# Nanobody design against Thermoplasma 50S ribosomal protein L29

The target is 50S ribosomal protein L29 from Thermoplasma.

Target sequence: MVKIMNDKMKELVRLSSESSALDRDIIEKQLEIKKRIMRVSGLISLYRIKKGSDPPVELLKIRDRLFNEYMKK

Starting nanobody, numbered sequentially along the chain: QVQLVEYGGGSVQAGGYLRLSCVASGSTSSIQATGWYRQAPGKERELVASIFSSGSTDYADSVKGRFTISRDNAKNTVYLQMNSLKPEDTAVYYCAAVAGIDNLPMYWGQGTQVTVSS

Predicted complex (target, then binder):
Amino acid sequence: MVKIMNDKMKELVRLSSESSALDRDIIEKQLEIKKRIMRVSGLISLYRIKKGSDPPVELLKIRDRLFNEYMKK
Amino acid sequence: QVQLVEYGGGSVQAGGYLRLSCVASGSTSSIQATGWYRQAPGKERELVASIFSSGSTDYADSVKGRFTISRDNAKNTVYLQMNSLKPEDTAVYYCAAVAGIDNLPMYWGQGTQVTVSS
Repeated sequence: MVKIMNDKMKELVRLSSESSALDRDIIEKQLEIKKRIMRVSGLISLYRIKKGSDPPVELLKIRDRLFNEYMKK
Repeated sequence: QVQLVEYGGGSVQAGGYLRLSCVASGSTSSIQATGWYRQAPGKERELVASIFSSGSTDYADSVKGRFTISRDNAKNTVYLQMNSLKPEDTAVYYCAAVAGIDNLPMYWGQGTQVTVSS
């Protein structure tokens, strides 16, 4: 898992090597936000499957904040 | 796939109000967040209001207290109530939605013009 993420980060940086440093930084931040959203969404789904109910509101709020960051880019 | 259509744009005098509607169709159950953006000529597009599947909302500082985002799930519609409008609010307003599947695809409406004259 960690190695796959590091390899994807290297590839993203290489593909944007002809871009400005700002463009590379934006791409890296976008990948990080997406990764966090996918992880939190997985936790929410697992909780619902195991408990048959919504998780604590704090977890839902964390996902909302991440979507907001993703939308602001 | 999701399609979005904006309604309700127009021209008003400063101090007036408008309500925009964003009607979603298609795979609407996958939507996790909907936002209103605006873009004035020569300026960058900015996110002004967001509503999440939880019902939580967020606003840009420039519109807090004047704009309200809301949702009617039965109609698959997200609204933007814009009060105390200023000439600086003049822009094309777009709605956009993020699906909570795959690569978090983002769907955009075609936009609606809002013009506020002094």

Every structure and binding effect described here is predicted by computation, not measured.

Round 1. The binder changes F to V at position 52 in CDR2, where the ring rests against target D64, F67 and N68. The variant is inferior by the score to the starting design, which remains the reference. It has no reliable placement on the target; valine may be too short to cover this stretch of helix.

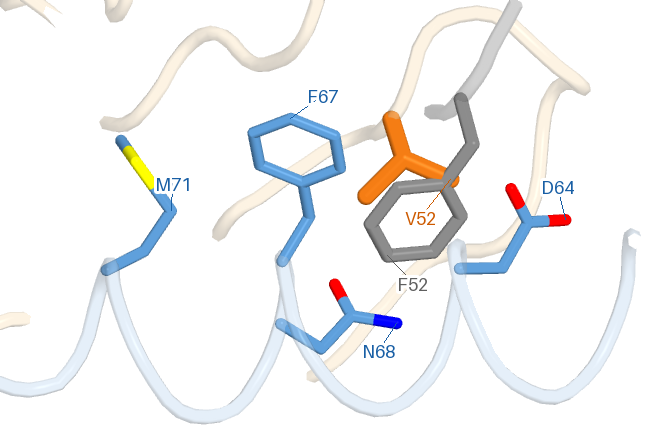
F to V at position 52 near target D64, F67 and N68, with the old side chain gray, the new orange and the target blue. Dashes in these pictures mark polar contacts in a single prediction; the discussion ignores those that don't recur across predictions.

Round 2. The mutations are F to N at position 52 and M to Y at position 106, a CDR3 residue that grazes target M71 and K73. By the score, the pair is far inferior. No dependable complex emerges. Losing the ring at 52 is a plausible cause, though the tyrosine may contribute.

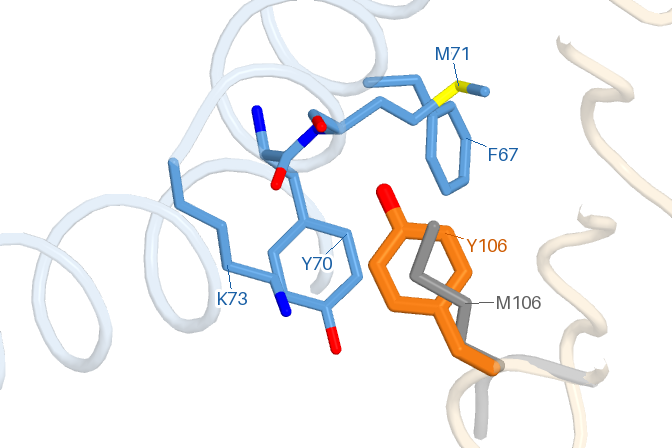
M to Y at position 106, overlaid on the earlier pose near target M71 and K73.

Round 3. F to I at position 52 accompanies N to K at position 103, in CDR3, which makes a backbone hydrogen bond with target K34. The result is far inferior, and its placement uncertain. Isoleucine may substitute poorly for a flat ring, and the lysine could repel target K34.

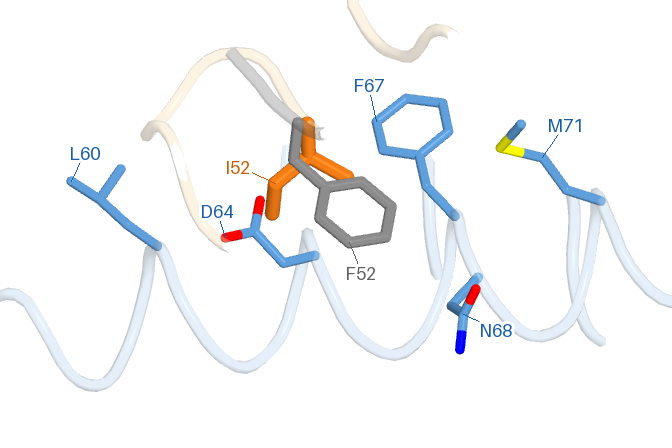
F to I at position 52, overlaid on the earlier pose near target D64, F67 and N68.

Round 4. S to N at position 56 alters a CDR2 residue that hydrogen-bonds to target D64. This design is superior by the score and becomes the reference. Asparagine keeps the bond, and its longer amide side chain may meet the carboxylate at a better distance or angle.

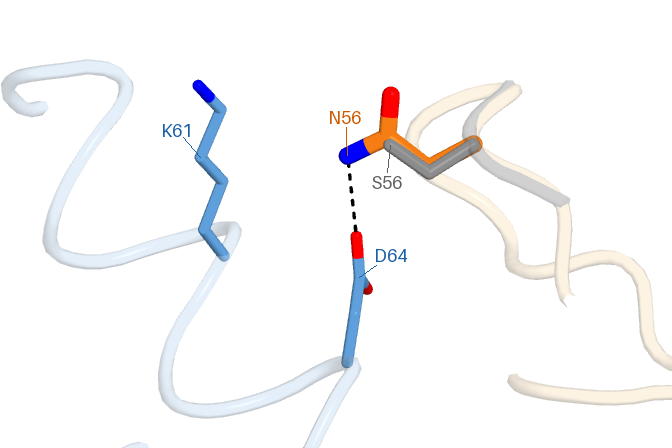
S to N at position 56 beside target K61 and D64.

Round 5. L to A at position 104 shortens a CDR3 residue that lies against target K34, I37 and Y70 and has a backbone hydrogen bond with Y70. The variant proves far inferior. It cannot be placed reliably, but a methyl group presumably leaves this largely nonpolar patch uncovered.

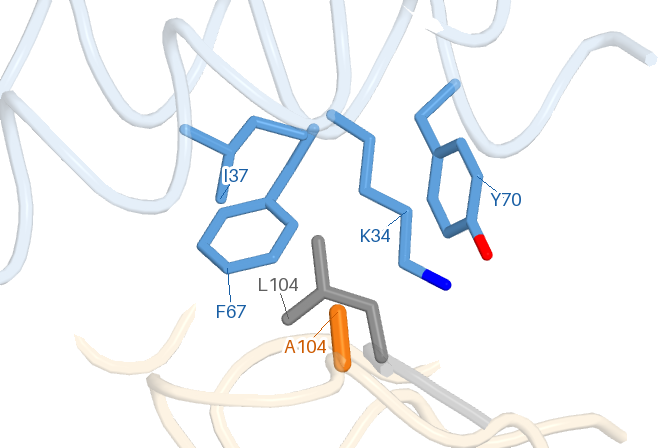
L to A at position 104 among target K34, I37, F67 and Y70.

Round 6. F to Y at position 52 adds a hydroxyl to the ring lying on target D64, F67 and N68. The score is about level, and the reference stays. Tyrosine preserves the packing and hydrogen-bonds to target N68, while binder S50 and D58 lose their bonds to that residue. With other contacts also shifting, gains and losses appear to cancel.

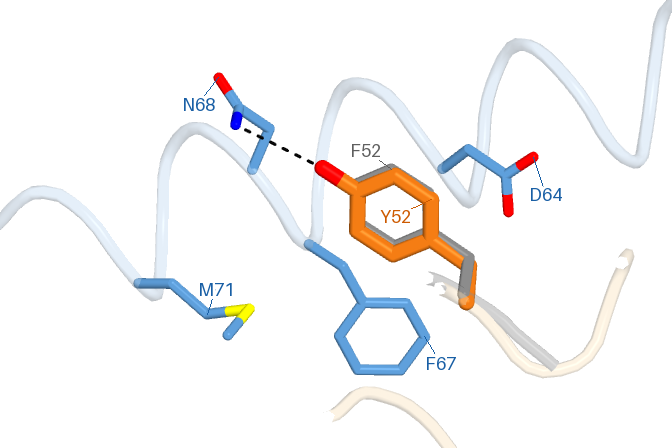
F to Y at position 52 against target D64, F67 and N68.

Round 7. Q to R at position 32, a CDR1 residue touching target F67, comes with L to F at position 104, on target K34, I37 and Y70. The pair is superior by the score and is carried forward. Binder F104 keeps the leucine's contacts and also reaches target M38 and F67. Binder R32 still touches F67 but sits near the like charge of target R63. The broader ring seems the likelier benefit, although neither mutation is tested alone.

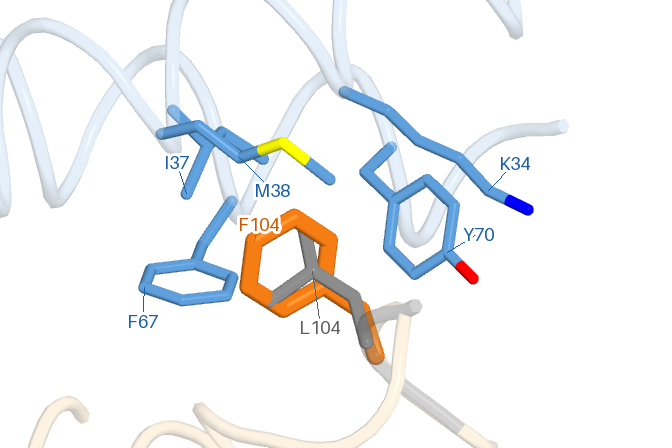
L to F at position 104 among target K34, I37, M38, F67 and Y70.

Round 8. The binder takes S to A at position 50, N to R at position 103 and M to V at position 106. The serine, in CDR2, hydrogen-bonds to target N68, the asparagine leans on target K34, and the methionine brushes target Y70 and M71. By the score this is far inferior. No trustworthy pose results; the missing hydroxyl and a positive charge near K34 are both possible causes.

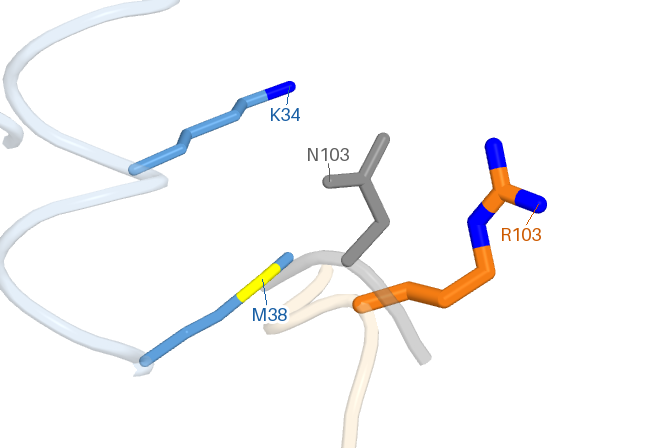
N to R at position 103, overlaid on the earlier pose near target K34 and M38.

Round 9. The mutations are T to V at position 34, D to N at position 58 and I to L at position 101. Binder T34 (CDR1) skims target M71, binder D58 (CDR2) touches and hydrogen-bonds to target N68, and binder I101 (CDR3) has no lasting contact. The combination is superior and becomes the reference. These positions keep the same contacts, while binder N103 trades packing against target K34 for a backbone hydrogen bond with Y70. The contacts do not clearly explain the gain.

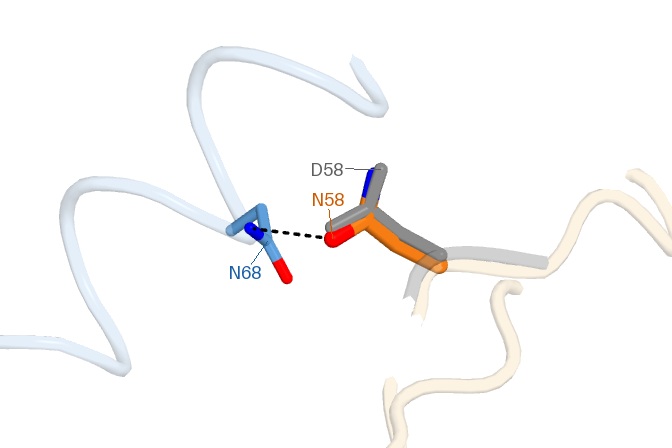
D to N at position 58 beside target N68.

Round 10. F to K at position 52 replaces the ring on target D64, F67 and N68, and N to E at position 103 replaces the residue bonded to target Y70. The variant is far inferior by the score. Its position is unresolved, but earlier rounds cast suspicion on the lost ring.

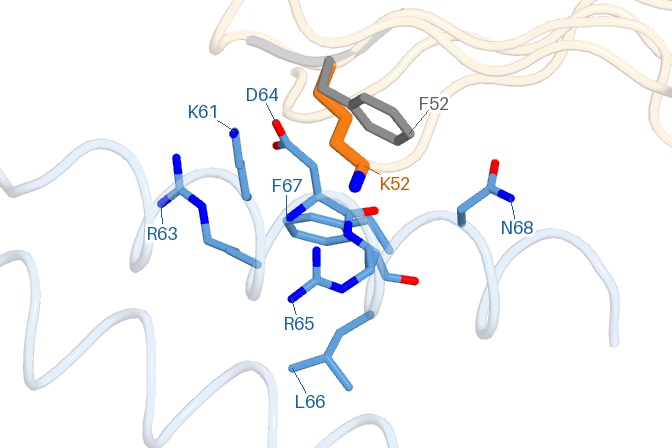
F to K at position 52, overlaid on the earlier pose near target D64, F67 and N68.

Round 11. V to A at position 98 trims a CDR3 residue set against target F67, Y70 and M71, while F to L at position 104 removes the ring spanning target K34, I37, M38, F67 and Y70. Together they are far inferior. Leucine reaches the same partners, but alanine loses Y70. Thinner hydrophobic packing at either site could be responsible.

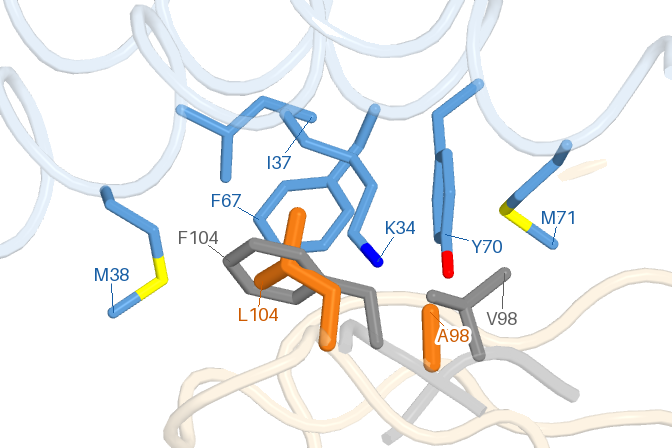
V to A at position 98 and F to L at position 104 near target I37, F67, Y70 and M71.

Round 12. R to Q at position 32, on target F67, is paired with N to E at position 103, which has a backbone bond with target Y70. The design is superior by the score, and both mutations enter the reference. Binder E103 adds a salt bridge and a backbone hydrogen bond with target K34, binder D102 now meets target M38, and the glutamine stays on F67. Charge pairing probably helps, as may removing an arginine from the vicinity of target R63.

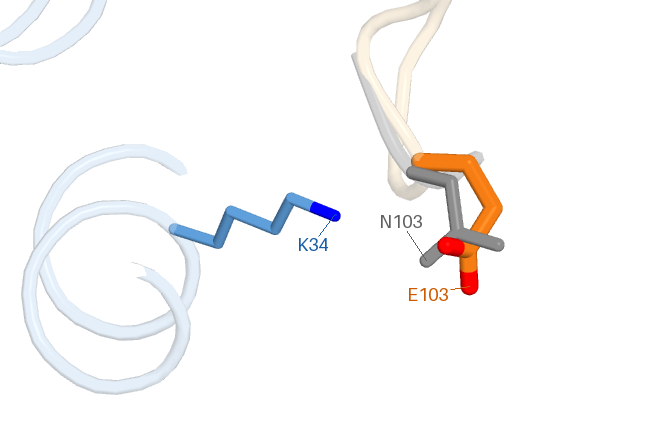
N to E at position 103 beside target K34.

Round 13. This round combines Q to Y at position 32, S to Y at position 54 and M to D at position 106. The old residues respectively touch target F67, hydrogen-bond to D64 and rest on Y70. The outcome is far inferior, with no credible pose. The tyrosines may crowd the target helix, and aspartate is a poor stand-in for a nonpolar contact.

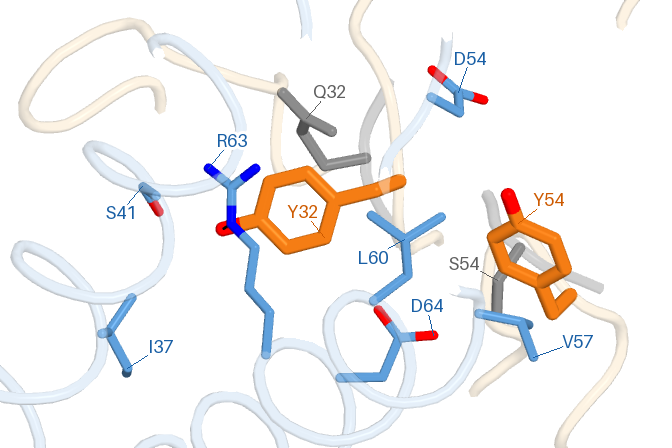
Q to Y at position 32 and S to Y at position 54 near target L60, R63 and D64.

Round 14. N to D at position 58 restores the starting residue at a site touching target N68. The score is essentially unchanged, so the reference keeps asparagine. Aspartate touches N68 and hydrogen-bonds to it. Either residue seems to serve, suggesting that the gain in round 9 owes more to position 34 or 101.

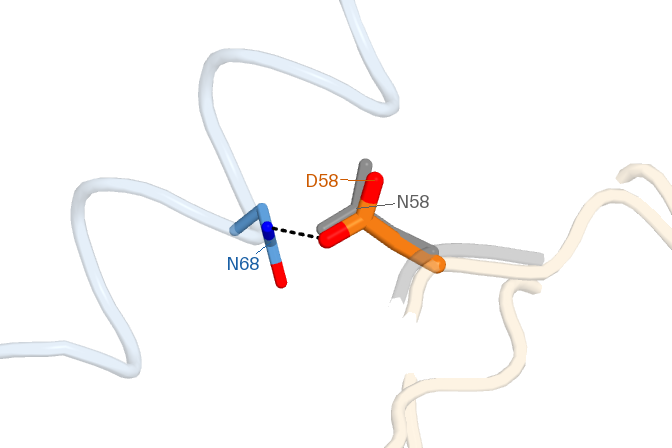
N to D at position 58 beside target N68.

Round 15. N to E at position 56 replaces a hydrogen-bond partner of target D64. By the score the variant is inferior. Glutamate only brushes target K61 and D64, probably because its carboxylate cannot donate the bond and is repelled by the aspartate.

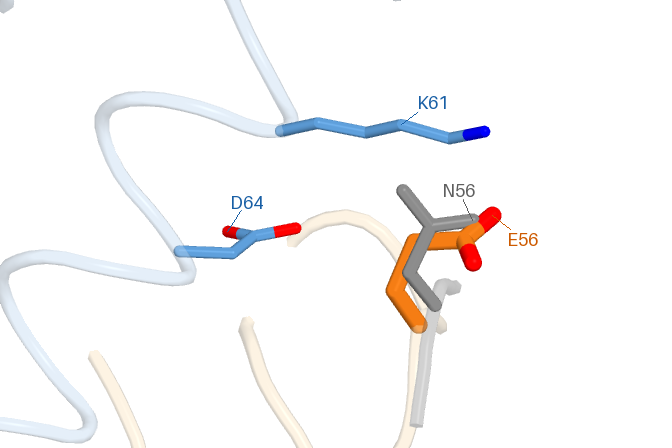
N to E at position 56 beside target K61 and D64.

Round 16. The mutations are F to W at position 52, E to M at position 103 and F to V at position 104. The old residues respectively cover target D64, F67 and N68, pair with K34, and fill the patch around I37 and Y70. The design is far inferior and has no settled placement. A bulkier ring, a lost charge and a smaller hydrophobe could each contribute.

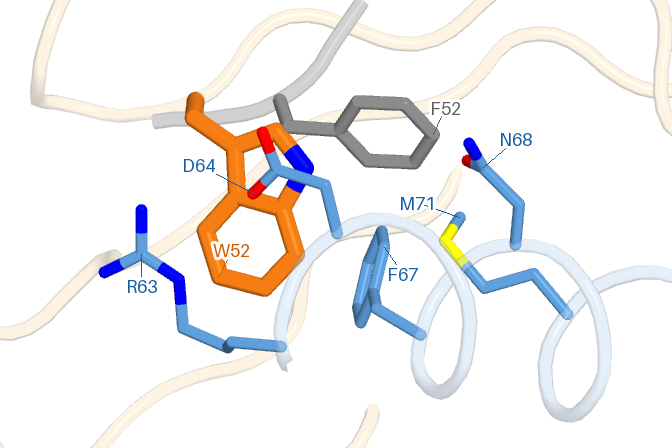
F to W at position 52 near target D64, F67 and N68.

Round 17. D to Y at position 102 and M to D at position 106 alter CDR3 residues lying on target M38 and Y70, respectively. This pair is far inferior by the score. The tyrosine merely grazes target K34, and the aspartate finds no steady partner. Losing both packing contacts apparently outweighs a hydrogen bond gained between binder S53 and target R63.

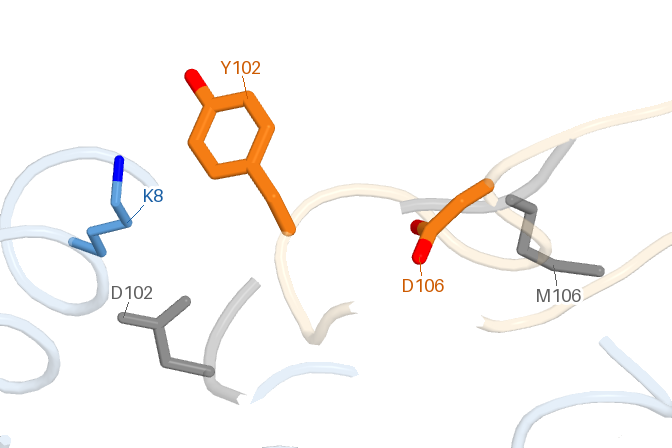
D to Y at position 102 and M to D at position 106, with the old binder overlaid on the new pose and target K8 drawn.

Round 18. G to T at position 35, F to W at position 52 and S to T at position 53 come together. The ring covers target D64, F67 and N68, while the glycine and serine lightly touch target M71 and R63. The result is far inferior, and its pose uncertain. Added bulk may be the trouble, though tryptophan is not tested alone.

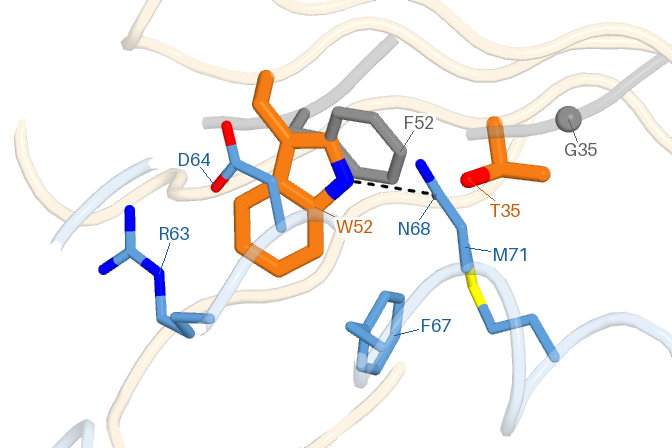
G to T at position 35 and F to W at position 52 near target D64, F67, N68 and M71.

Round 19. S to W at position 50 replaces the small residue that hydrogen-bonds to target N68. By the score, the variant is far inferior. It cannot be positioned with confidence; the hydroxyl is gone, and the indole probably does not fit beside target N68 and M71.

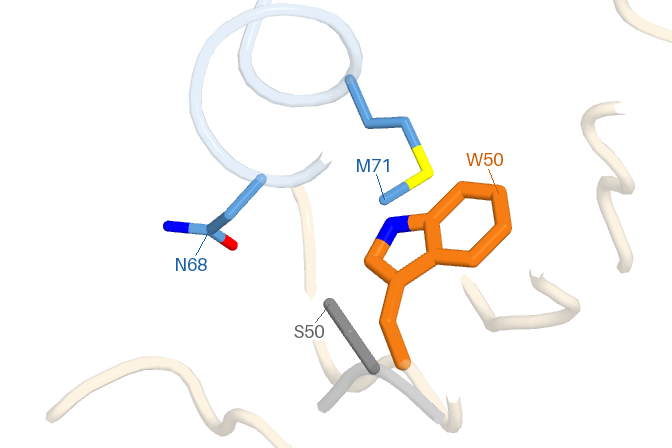
S to W at position 50 beside target N68 and M71.

The best design is the reference from round 12, which differs from the start by carrying V34, N56, N58, L101, E103 and F104. It is far superior to the start by the score, and its interface is predicted with moderate confidence.

Final sequence: QVQLVEYGGGSVQAGGYLRLSCVASGSTSSIQAVGWYRQAPGKERELVASIFSSGNTNYADSVKGRFTISRDNAKNTVYLQMNSLKPEDTAVYYCAAVAGLDEFPMYWGQGTQVTVSS

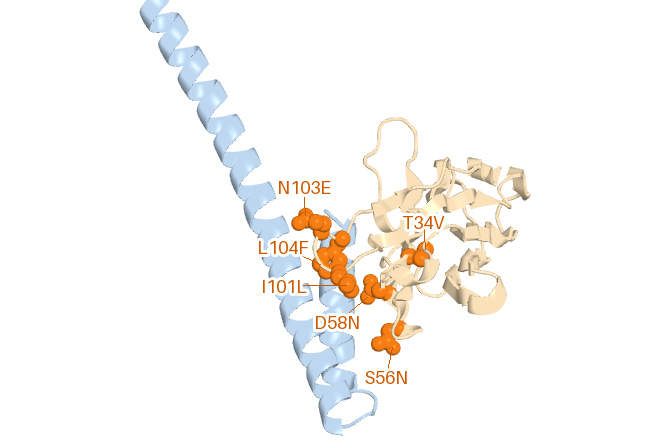
The final complex, with the target pale blue, the binder pale orange and side chains that differ from the start as orange spheres.

The predictions favor a binder that covers the target's nonpolar helical surface at F67, Y70 and M71 and extends to I37 and M38. Binder position 52 does best with phenylalanine or tyrosine, and position 104 with a large hydrophobe, phenylalanine in the best design. Binder V98 and M106 add to this packing, and the unmutated framework residues Y37 and L47 lie against target M71.

Around that core, the predictions favor well-matched polar residues: a small serine at 50 and asparagine or aspartate at 58 for target N68, hydrogen-bond donors at 54 and 56 for target D64, and glutamate at 103 opposite target K34. Of the gains, only asparagine at 56 is isolated by a single mutation.

Single mutations argue against valine at 52, alanine at 104, tryptophan at 50 and an acid at 56. Other nonaromatic residues or tryptophan at 52, a positive charge at 103, alanine at 98 and aspartate at 106 also look worth avoiding, though that evidence comes only from combined mutations.